# Fitting a minibinder to the ribonuclease VapC

A surface that mixes oily side chains with charged ones asks two things of a partner. Nonpolar groups must fit closely enough to exclude water, while polar groups must find substitutes for the water they give up. This site on the ribonuclease VapC from Streptomyces poses both problems, with valines, leucines and aromatic rings on its helices and several arginines in nearby loops.

Target sequence: MKRYHFAVVDTSVLLAVYNRKDEHHDRAVQALSLVERLVVSPMVLAELDYHLTTKISGKAAADALASMRAWAGTDRLKLATVGWPLISEAEQLMRRYADQDAIGMTDAVNAVLAWALPSPAILALDHHYRDVIAPRTAKEPPLHVVPDPL

Starting binder, 65 residues: NLDSMTPRTLIRLLQVKKDLAPFAYNNGNYEDFKEYKKEAEEIKKKIVKAAKRREAEGIDPWSLD

This is the structural model for those sequences.
Amino acid sequence: MKRYHFAVVDTSVLLAVYNRKDEHHDRAVQALSLVERLVVSPMVLAELDYHLTTKISGKAAADALASMRAWAGTDRLKLATVGWPLISEAEQLMRRYADQDAIGMTDAVNAVLAWALPSPAILALDHHYRDVIAPRTAKEPPLHVVPDPL
Amino acid sequence: NLDSMTPRTLIRLLQVKKDLAPFAYNNGNYEDFKEYKKEAEEIKKKIVKAAKRREAEGIDPWSLD
């Protein structure tokens, strides 16, 4: 199996990781295990909090955040810095798809973050990164999405 | 299949399982807690085995690839 030095982590993967009964749980955990250093945006943390609070409890959301903060303390996880230049790039990407298969700000931020990596890897279970979001220029490589679809 | 994983992948998998165990316990998922602990013990044994195999073959057991 190919290993990755860095990958951006989408909310969908983290949700599957924190629910053993998720049909994609094992694939999500394995995908995490292929990556040496995870890159997580603040928007992903906010979405994780929202979904875990709604589906389980506020305590579960806080516990998941504490777990991920511990990973940051051991250099396993980097909390991405998201400033206005990066948000501007995400906005342009959102406008590109607004009239067709619209993408949210979290997905757009994740894509821009991944293209800033040496190899643009994303851990995601939804279809947008593979099927909708295309490189911004002819020279930009496509997003490399892990795990492969079923 | 744990037997096909590198020591680095197994170490990362172990870390995830060890962190998911208390998360499951603290949220009342005691069966999940027991399964994560059982899996973690299996992974520990596989790490030792995979690292010894790589050393015997003259390969750095802890390389990223």

All structures and binding effects here are computed, and only experiments could confirm them. Each round mutates the parent, the best binder so far, and is compared with it.

## Round 1: R8N, Y36Q and L64Q

Binder Arg8 forms a salt bridge with target Glu36, near target Arg3. Binder Tyr36 rests against target Arg20 and His25, hydrogen bonding to the histidine. Binder Leu64 touches target Glu36, and its backbone hydrogen bonds to target Arg3.

The mutant comes out far behind in the prediction. Asn8 has no lasting contact and Gln36 only grazes Arg20, though Gln64 hydrogen bonds to Arg3. Losing the tyrosine's broad contact is a plausible cause, but the three effects cannot be separated.

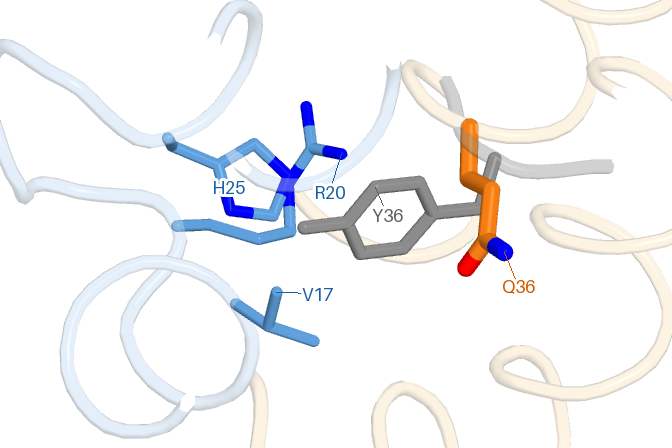
Y36Q beside target Val17, Arg20 and His25, with the old side chain gray, the new one orange and target residues blue. Only one of the repeated predictions is pictured each time, with dashes for its possible hydrogen bonds; only those that persist from model to model count as bonds in the text.

## Round 2: R8Y, L20F and D32L

Binder Arg8 pairs with target Glu36, and binder Leu20 nestles against target Val17 and Tyr18. Binder Asp32 touches target Arg20 and forms a salt bridge with target Lys21.

These mutations are predicted to diminish binding sharply. The binder can no longer be placed reliably, so its contacts are unknown. Crowding at position 20 or the removal of charged partners could be responsible.

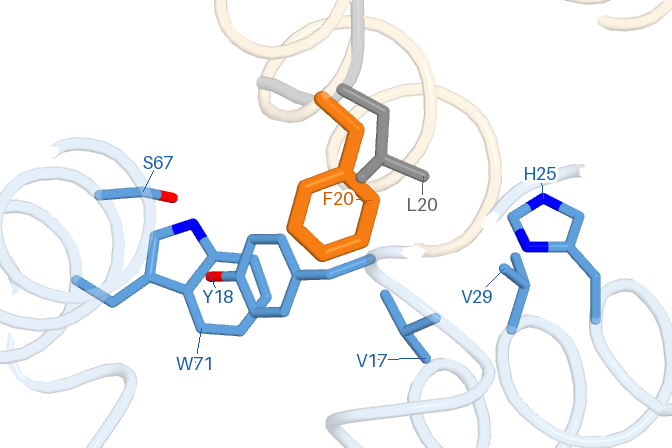
L20F among target Val17, Tyr18, His25 and Trp71.

## Round 3: L64M

In the binder's tail, Leu64 lies against target Glu36 and makes a backbone hydrogen bond to target Arg3.

Methionine comes out level in the prediction, and the parent stays. Met64 gives up both contacts and leans on target His5, apparently an even trade.

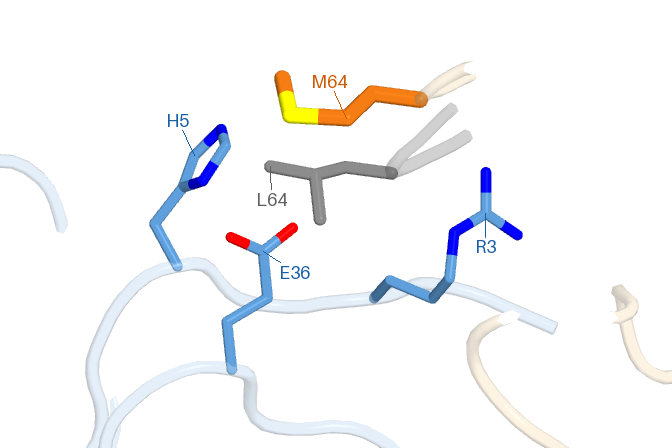
L64M near target Arg3, His5 and Glu36.

## Round 4: K17P, N26Y and L64D

Binder Lys17 sits near the like charge of target Arg20, and binder Asn26 has a backbone hydrogen bond with target Lys59. Binder Leu64 touches target Arg3 and Glu36.

The prediction puts this combination far behind, with no dependable binding arrangement. Proline lacks the amide hydrogen that a helix needs, so Pro17 may distort the first helix, although it is not tested alone.

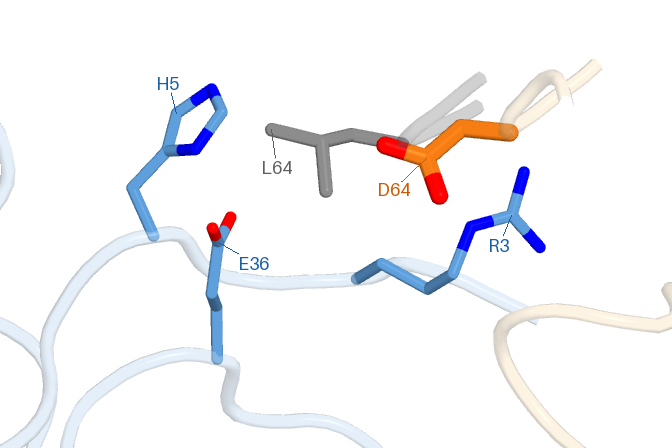
L64D near target Arg3, His5 and Glu36.

## Round 5: Y36R

Binder Tyr36, on the second helix, lies against target Arg20 and His25 and hydrogen bonds to the latter.

Arginine is predicted to diminish binding greatly, and the complex becomes too uncertain to read. The mutation removes a ring and brings positive charge toward Arg20. Together with round 1, this suggests that a polar side chain cannot readily replace tyrosine's flat surface.

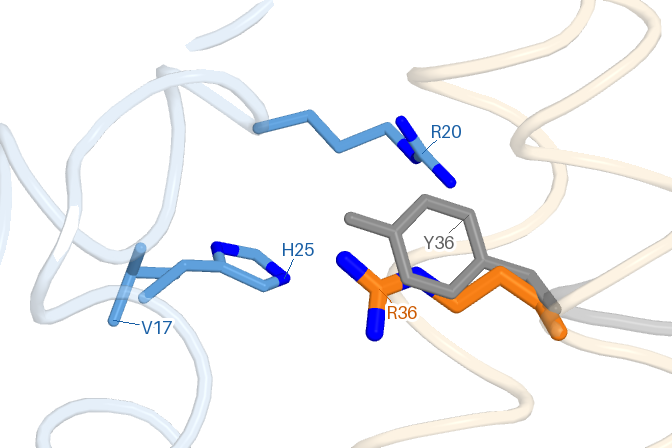
Y36R beside target Val17, Arg20 and His25.

## Round 6: N26Y

Binder Asn26 meets target Lys59 through a backbone hydrogen bond.

Tyrosine comes out behind in the prediction. The bond survives and the ring gains no partner, while binder Arg12 now sits near the like charge of target Arg3. The local contacts do not explain the loss.

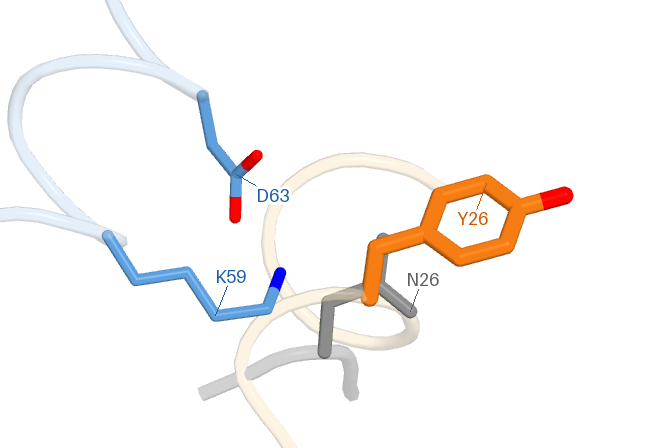
N26Y near target Lys59 and Asp63.

## Round 7: L20Y

Binder Leu20, on the first helix, makes nonpolar contact with target Val17 and Tyr18.

A large drop in binding is predicted, and no reliable placement emerges. A long, rigid ring may not fit where branched leucine does, and its hydroxyl would need a partner if buried.

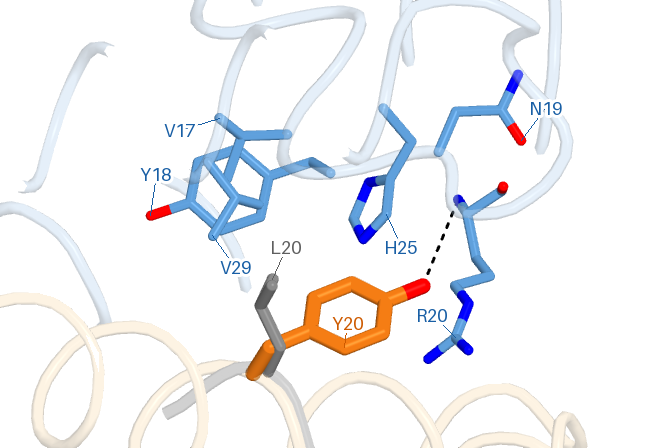
L20Y among target Val17, Tyr18, Arg20 and His25.

## Round 8: L20W

Tryptophan replaces binder Leu20, the neighbor of target Val17 and Tyr18.

This mutant falls far behind in the prediction, again without a trustworthy arrangement. Phenylalanine, tyrosine and tryptophan differ in polarity but are all bulky and flat, which makes shape the likelier obstacle. Extra hydrophobic area is useful only where there is room for it.

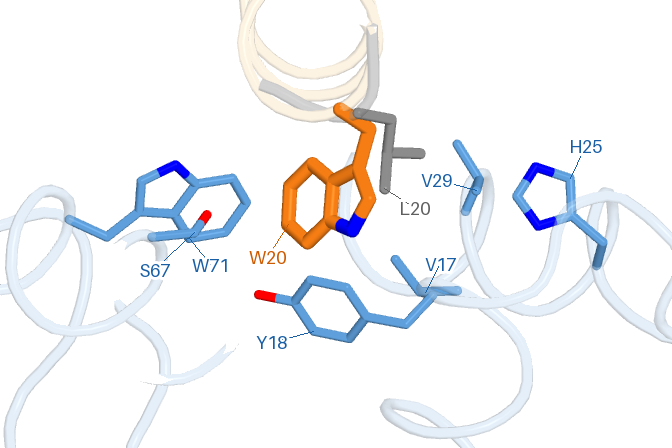
L20W among target Val17, Tyr18, Val29 and Trp71.

## Round 9: L64E

Binder Leu64 touches target Glu36, while its backbone hydrogen bonds to target Arg3.

Glutamate is predicted to boost binding, and this design becomes the parent. Glu64 keeps the backbone bond and adds a salt bridge to Arg3, which seems to outweigh the nearby negative charge of Glu36. Binder Arg12 also gains contact with target Val35. The shorter aspartate of round 4 came with other mutations, so the two acids cannot be compared fairly.

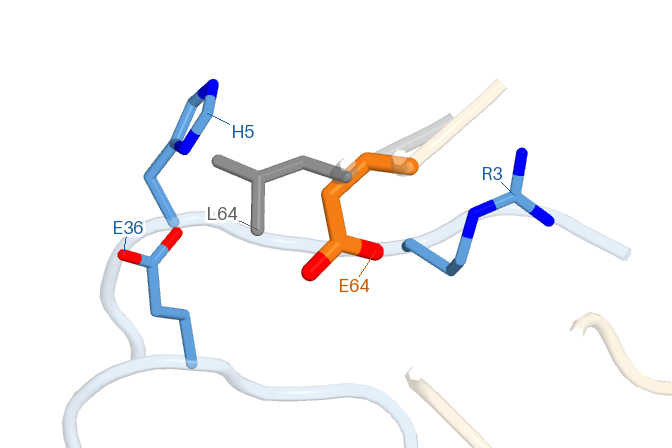
L64E near target Arg3, His5 and Glu36.

## Round 10: R8L, N27E and D32Y

In the new parent, binder Arg8 has no lasting target contact. Binder Asn27 touches target Ala60 and hydrogen bonds to target Asp63, and binder Asp32 lies against target Arg20.

The trio comes out far behind in the prediction. Leu8 stays unengaged, and Tyr32 touches target Arg20 and Lys21. Glu27 gains a salt bridge to target Lys59 but trades its hydrogen bond to Asp63 for a like-charge encounter. That repulsion may contribute, as may the loss of an acid from the basic surroundings of position 32.

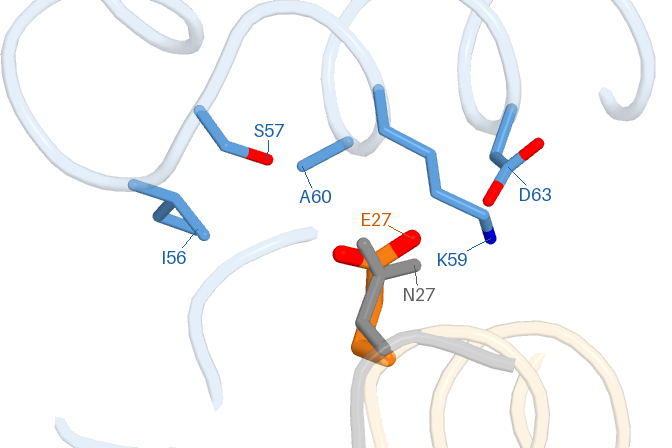
N27E near target Lys59, Ala60 and Asp63.

## Round 11: M5L, R8Q and R12K

Binder Met5 touches target Gln30, and binder Arg8 has no regular partner. Binder Arg12 stretches across target Ser33, Val35, Glu36 and Arg76, hydrogen bonding to the Ser33 backbone.

The set is predicted to diminish binding. Leu5 shifts to target Met1, and Gln8 brushes target Arg3. Lys12 forms a salt bridge with Glu36 but loses the backbone bond and the Val35 contact. Arginine's broader head may suit this spot better, though its share is unresolved.

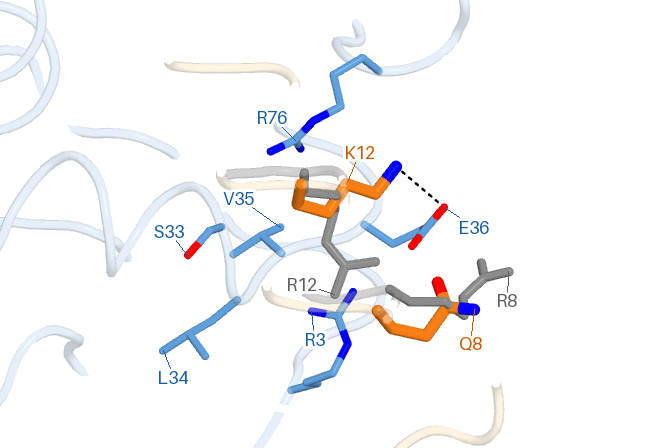
R12K and R8Q near target Arg3, Ser33, Glu36 and Arg76.

## Round 12: E35D, Y36A and D65A

Binder Glu35 and Tyr36 both rest on target Arg20, and the tyrosine also engages target His25. Binder Asp65 has a backbone hydrogen bond with target Arg3.

The prediction leaves this mutant far behind. Asp35 and Ala36 scarcely reach Arg20, and Ala65 only skims Arg3. Shorter side chains probably uncover the Arg20 and His25 patch, consistent with the other replacements of Tyr36.

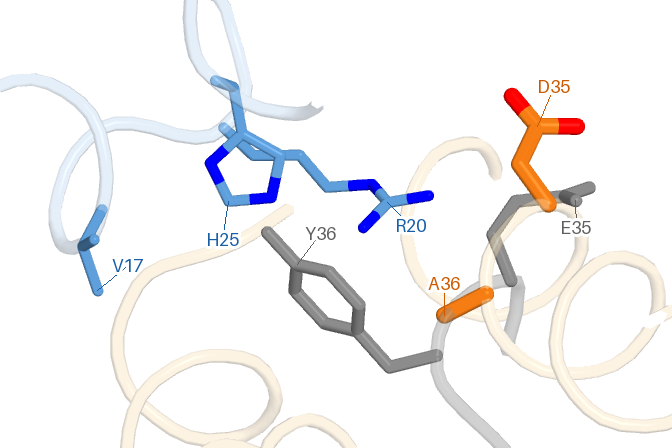
Y36A and E35D beside target Val17, Arg20 and His25.

## Round 13: D65N

Binder Asp65, the last residue of the chain, hydrogen bonds to target Arg3 through the backbone.

Predicted binding is essentially unchanged, and the parent stays. Asn65 keeps no persistent contact, suggesting that this terminal bond is worth little.

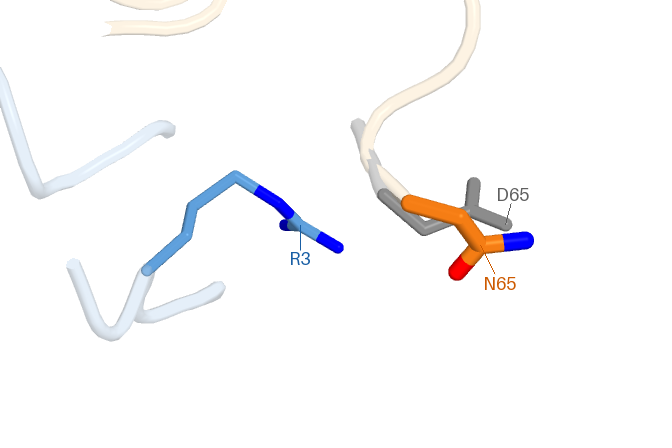
D65N near target Arg3.

## Round 14: L20Y

Tyrosine again replaces binder Leu20, which adjoins target Val17 and Tyr18, now in the parent carrying Glu64.

It is predicted to diminish binding severely, leaving the binder's position uncertain. The salt bridge in the tail apparently cannot make up for a poor fit here.

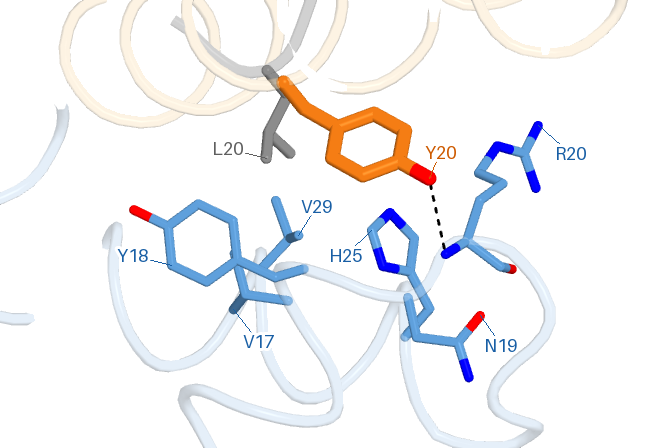
L20Y among target Val17, Tyr18, Arg20 and His25.

## Round 15: E57A

Binder Glu57, on the second helix, has no sustained contact with the target.

Alanine comes out even in the prediction and is not kept. It is equally unengaged, so the target probably senses little difference.

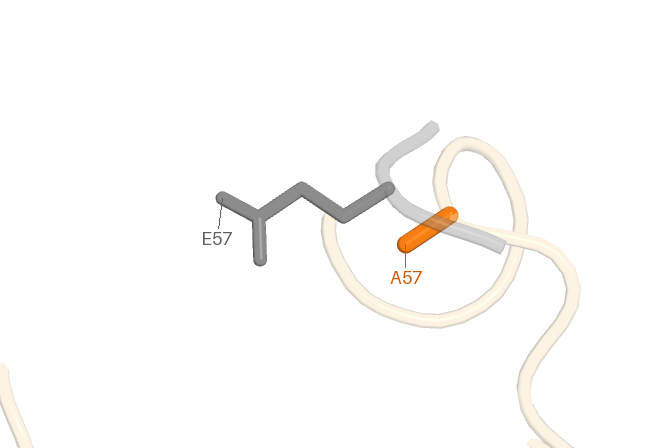
E57A, with no target residue close enough to be drawn.

## Round 16: R12W, N26D and N27I

Binder Arg12 spans target Ser33, Val35, Glu36 and Arg76, with a hydrogen bond to the Ser33 backbone. Binder Asn26 has its backbone bond with target Lys59, and binder Asn27 touches target Ala60 and hydrogen bonds to target Asp63.

Together, these mutations come out far behind in the prediction. Trp12 touches only Ser33 and Arg76, Asp26 brings negative charge near Asp63, and Ile27 settles against target Ile56 and Ala60. All three positions lose their hydrogen bonds, which the new nonpolar contact seemingly cannot repay.

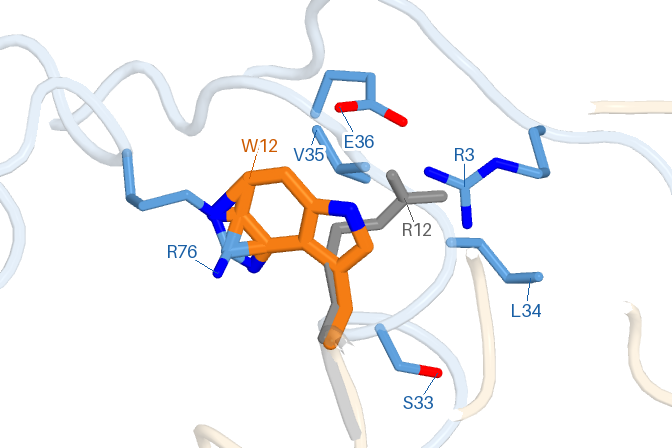
R12W near target Ser33, Val35, Glu36 and Arg76.

## Round 17: Q15E, V16I and N27Q

Binder Gln15 has no regular target partner, and binder Val16 touches target Val29. Binder Asn27 lies against target Ala60 and hydrogen bonds to target Asp63.

This design comes out ahead in the prediction and becomes the parent. Glu15 remains free, while Gln27 preserves both of asparagine's contacts. Ile16, one carbon larger than valine, reaches target Leu32 and Ser33 as well as Val29, although binder Leu13 loses touch with Val29. Fuller packing at position 16 is an appealing explanation, but no variant isolates it.

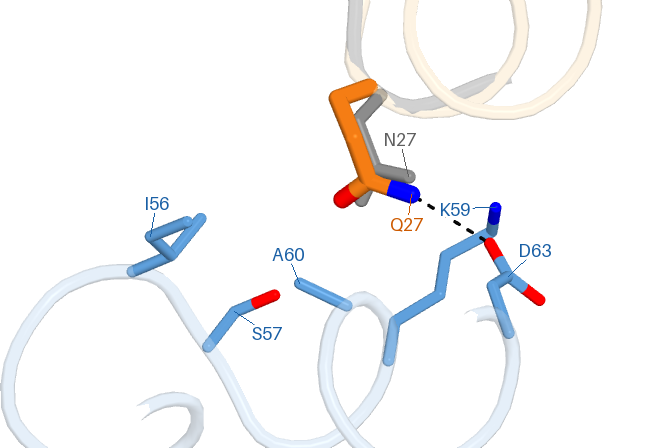
N27Q near target Lys59, Ala60 and Asp63.

## Round 18: T9V

Binder Thr9, early in the first helix, rests against target Ser33.

Valine leaves predicted binding about the same, so the parent stays. With a methyl in place of the hydroxyl, Val9 touches target Arg3 and Leu34 as well as Ser33. A wider reach need not bring a net gain.

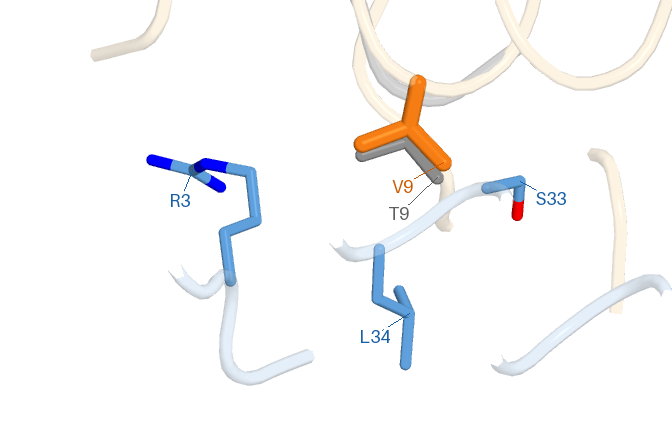
T9V beside target Arg3, Ser33 and Leu34.

## Round 19: T9V, E55I and S63D

Binder Thr9 touches target Ser33, while binder Glu55 and Ser63 have no lasting target contacts.

The prediction is a near tie, and none of these mutations is carried forward. Val9 again meets target Arg3, Ser33 and Leu34, while Ile55 and Asp63 stay unengaged. Binder Asp65 gains a salt bridge to target Arg3, and binder Arg12 a hydrogen bond to the backbone of target Val35, without evident benefit.

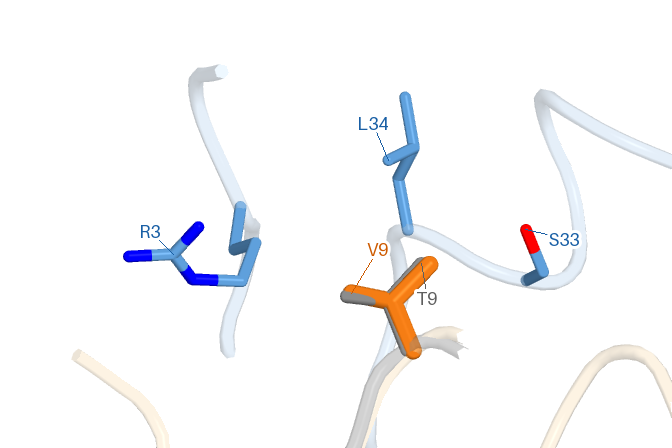
T9V beside target Arg3, Ser33 and Leu34.

## What this target asks of a binder

The best design is the one from round 17, carrying Q15E, V16I, N27Q and L64E. It comes out ahead of the starting binder in the prediction, with a confidently modelled interface.

Final binder: NLDSMTPRTLIRLLEIKKDLAPFAYNQGNYEDFKEYKKEAEEIKKKIVKAAKRREAEGIDPWSED

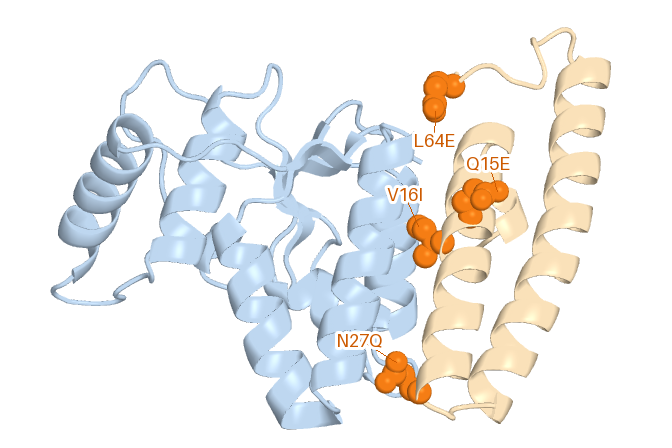
The final complex, with the target pale blue, the binder pale orange and the side chains that differ from the start as orange spheres.

Along the binder's first helix, the predictions favor aliphatic side chains of moderate size: Leu20 against target Val17 and Tyr18 and, less certainly, Ile16 against target Val29, Leu32 and Ser33. On the second helix they favor Tyr36 against target Arg20 and His25. Binder Phe23 covers target Tyr18, Ala60, Asp63 and Ala64, while binder Asp19 bonds to target Trp71 and binder Glu39 pairs with target Arg20, though these three are never varied.

Among the polar contacts, the clearest predicted gain is binder Glu64 pairing with target Arg3. Evidence from combined mutations also favors binder Arg12 along target Ser33 to Glu36, and a neutral amide at binder position 27 that can donate a hydrogen bond to target Asp63.

The predictions argue against aromatic rings at binder position 20, tyrosine at 26 and arginine at 36. More tentatively, they discourage shorter side chains at 36, proline within the first helix, and acids facing the target's Asp63.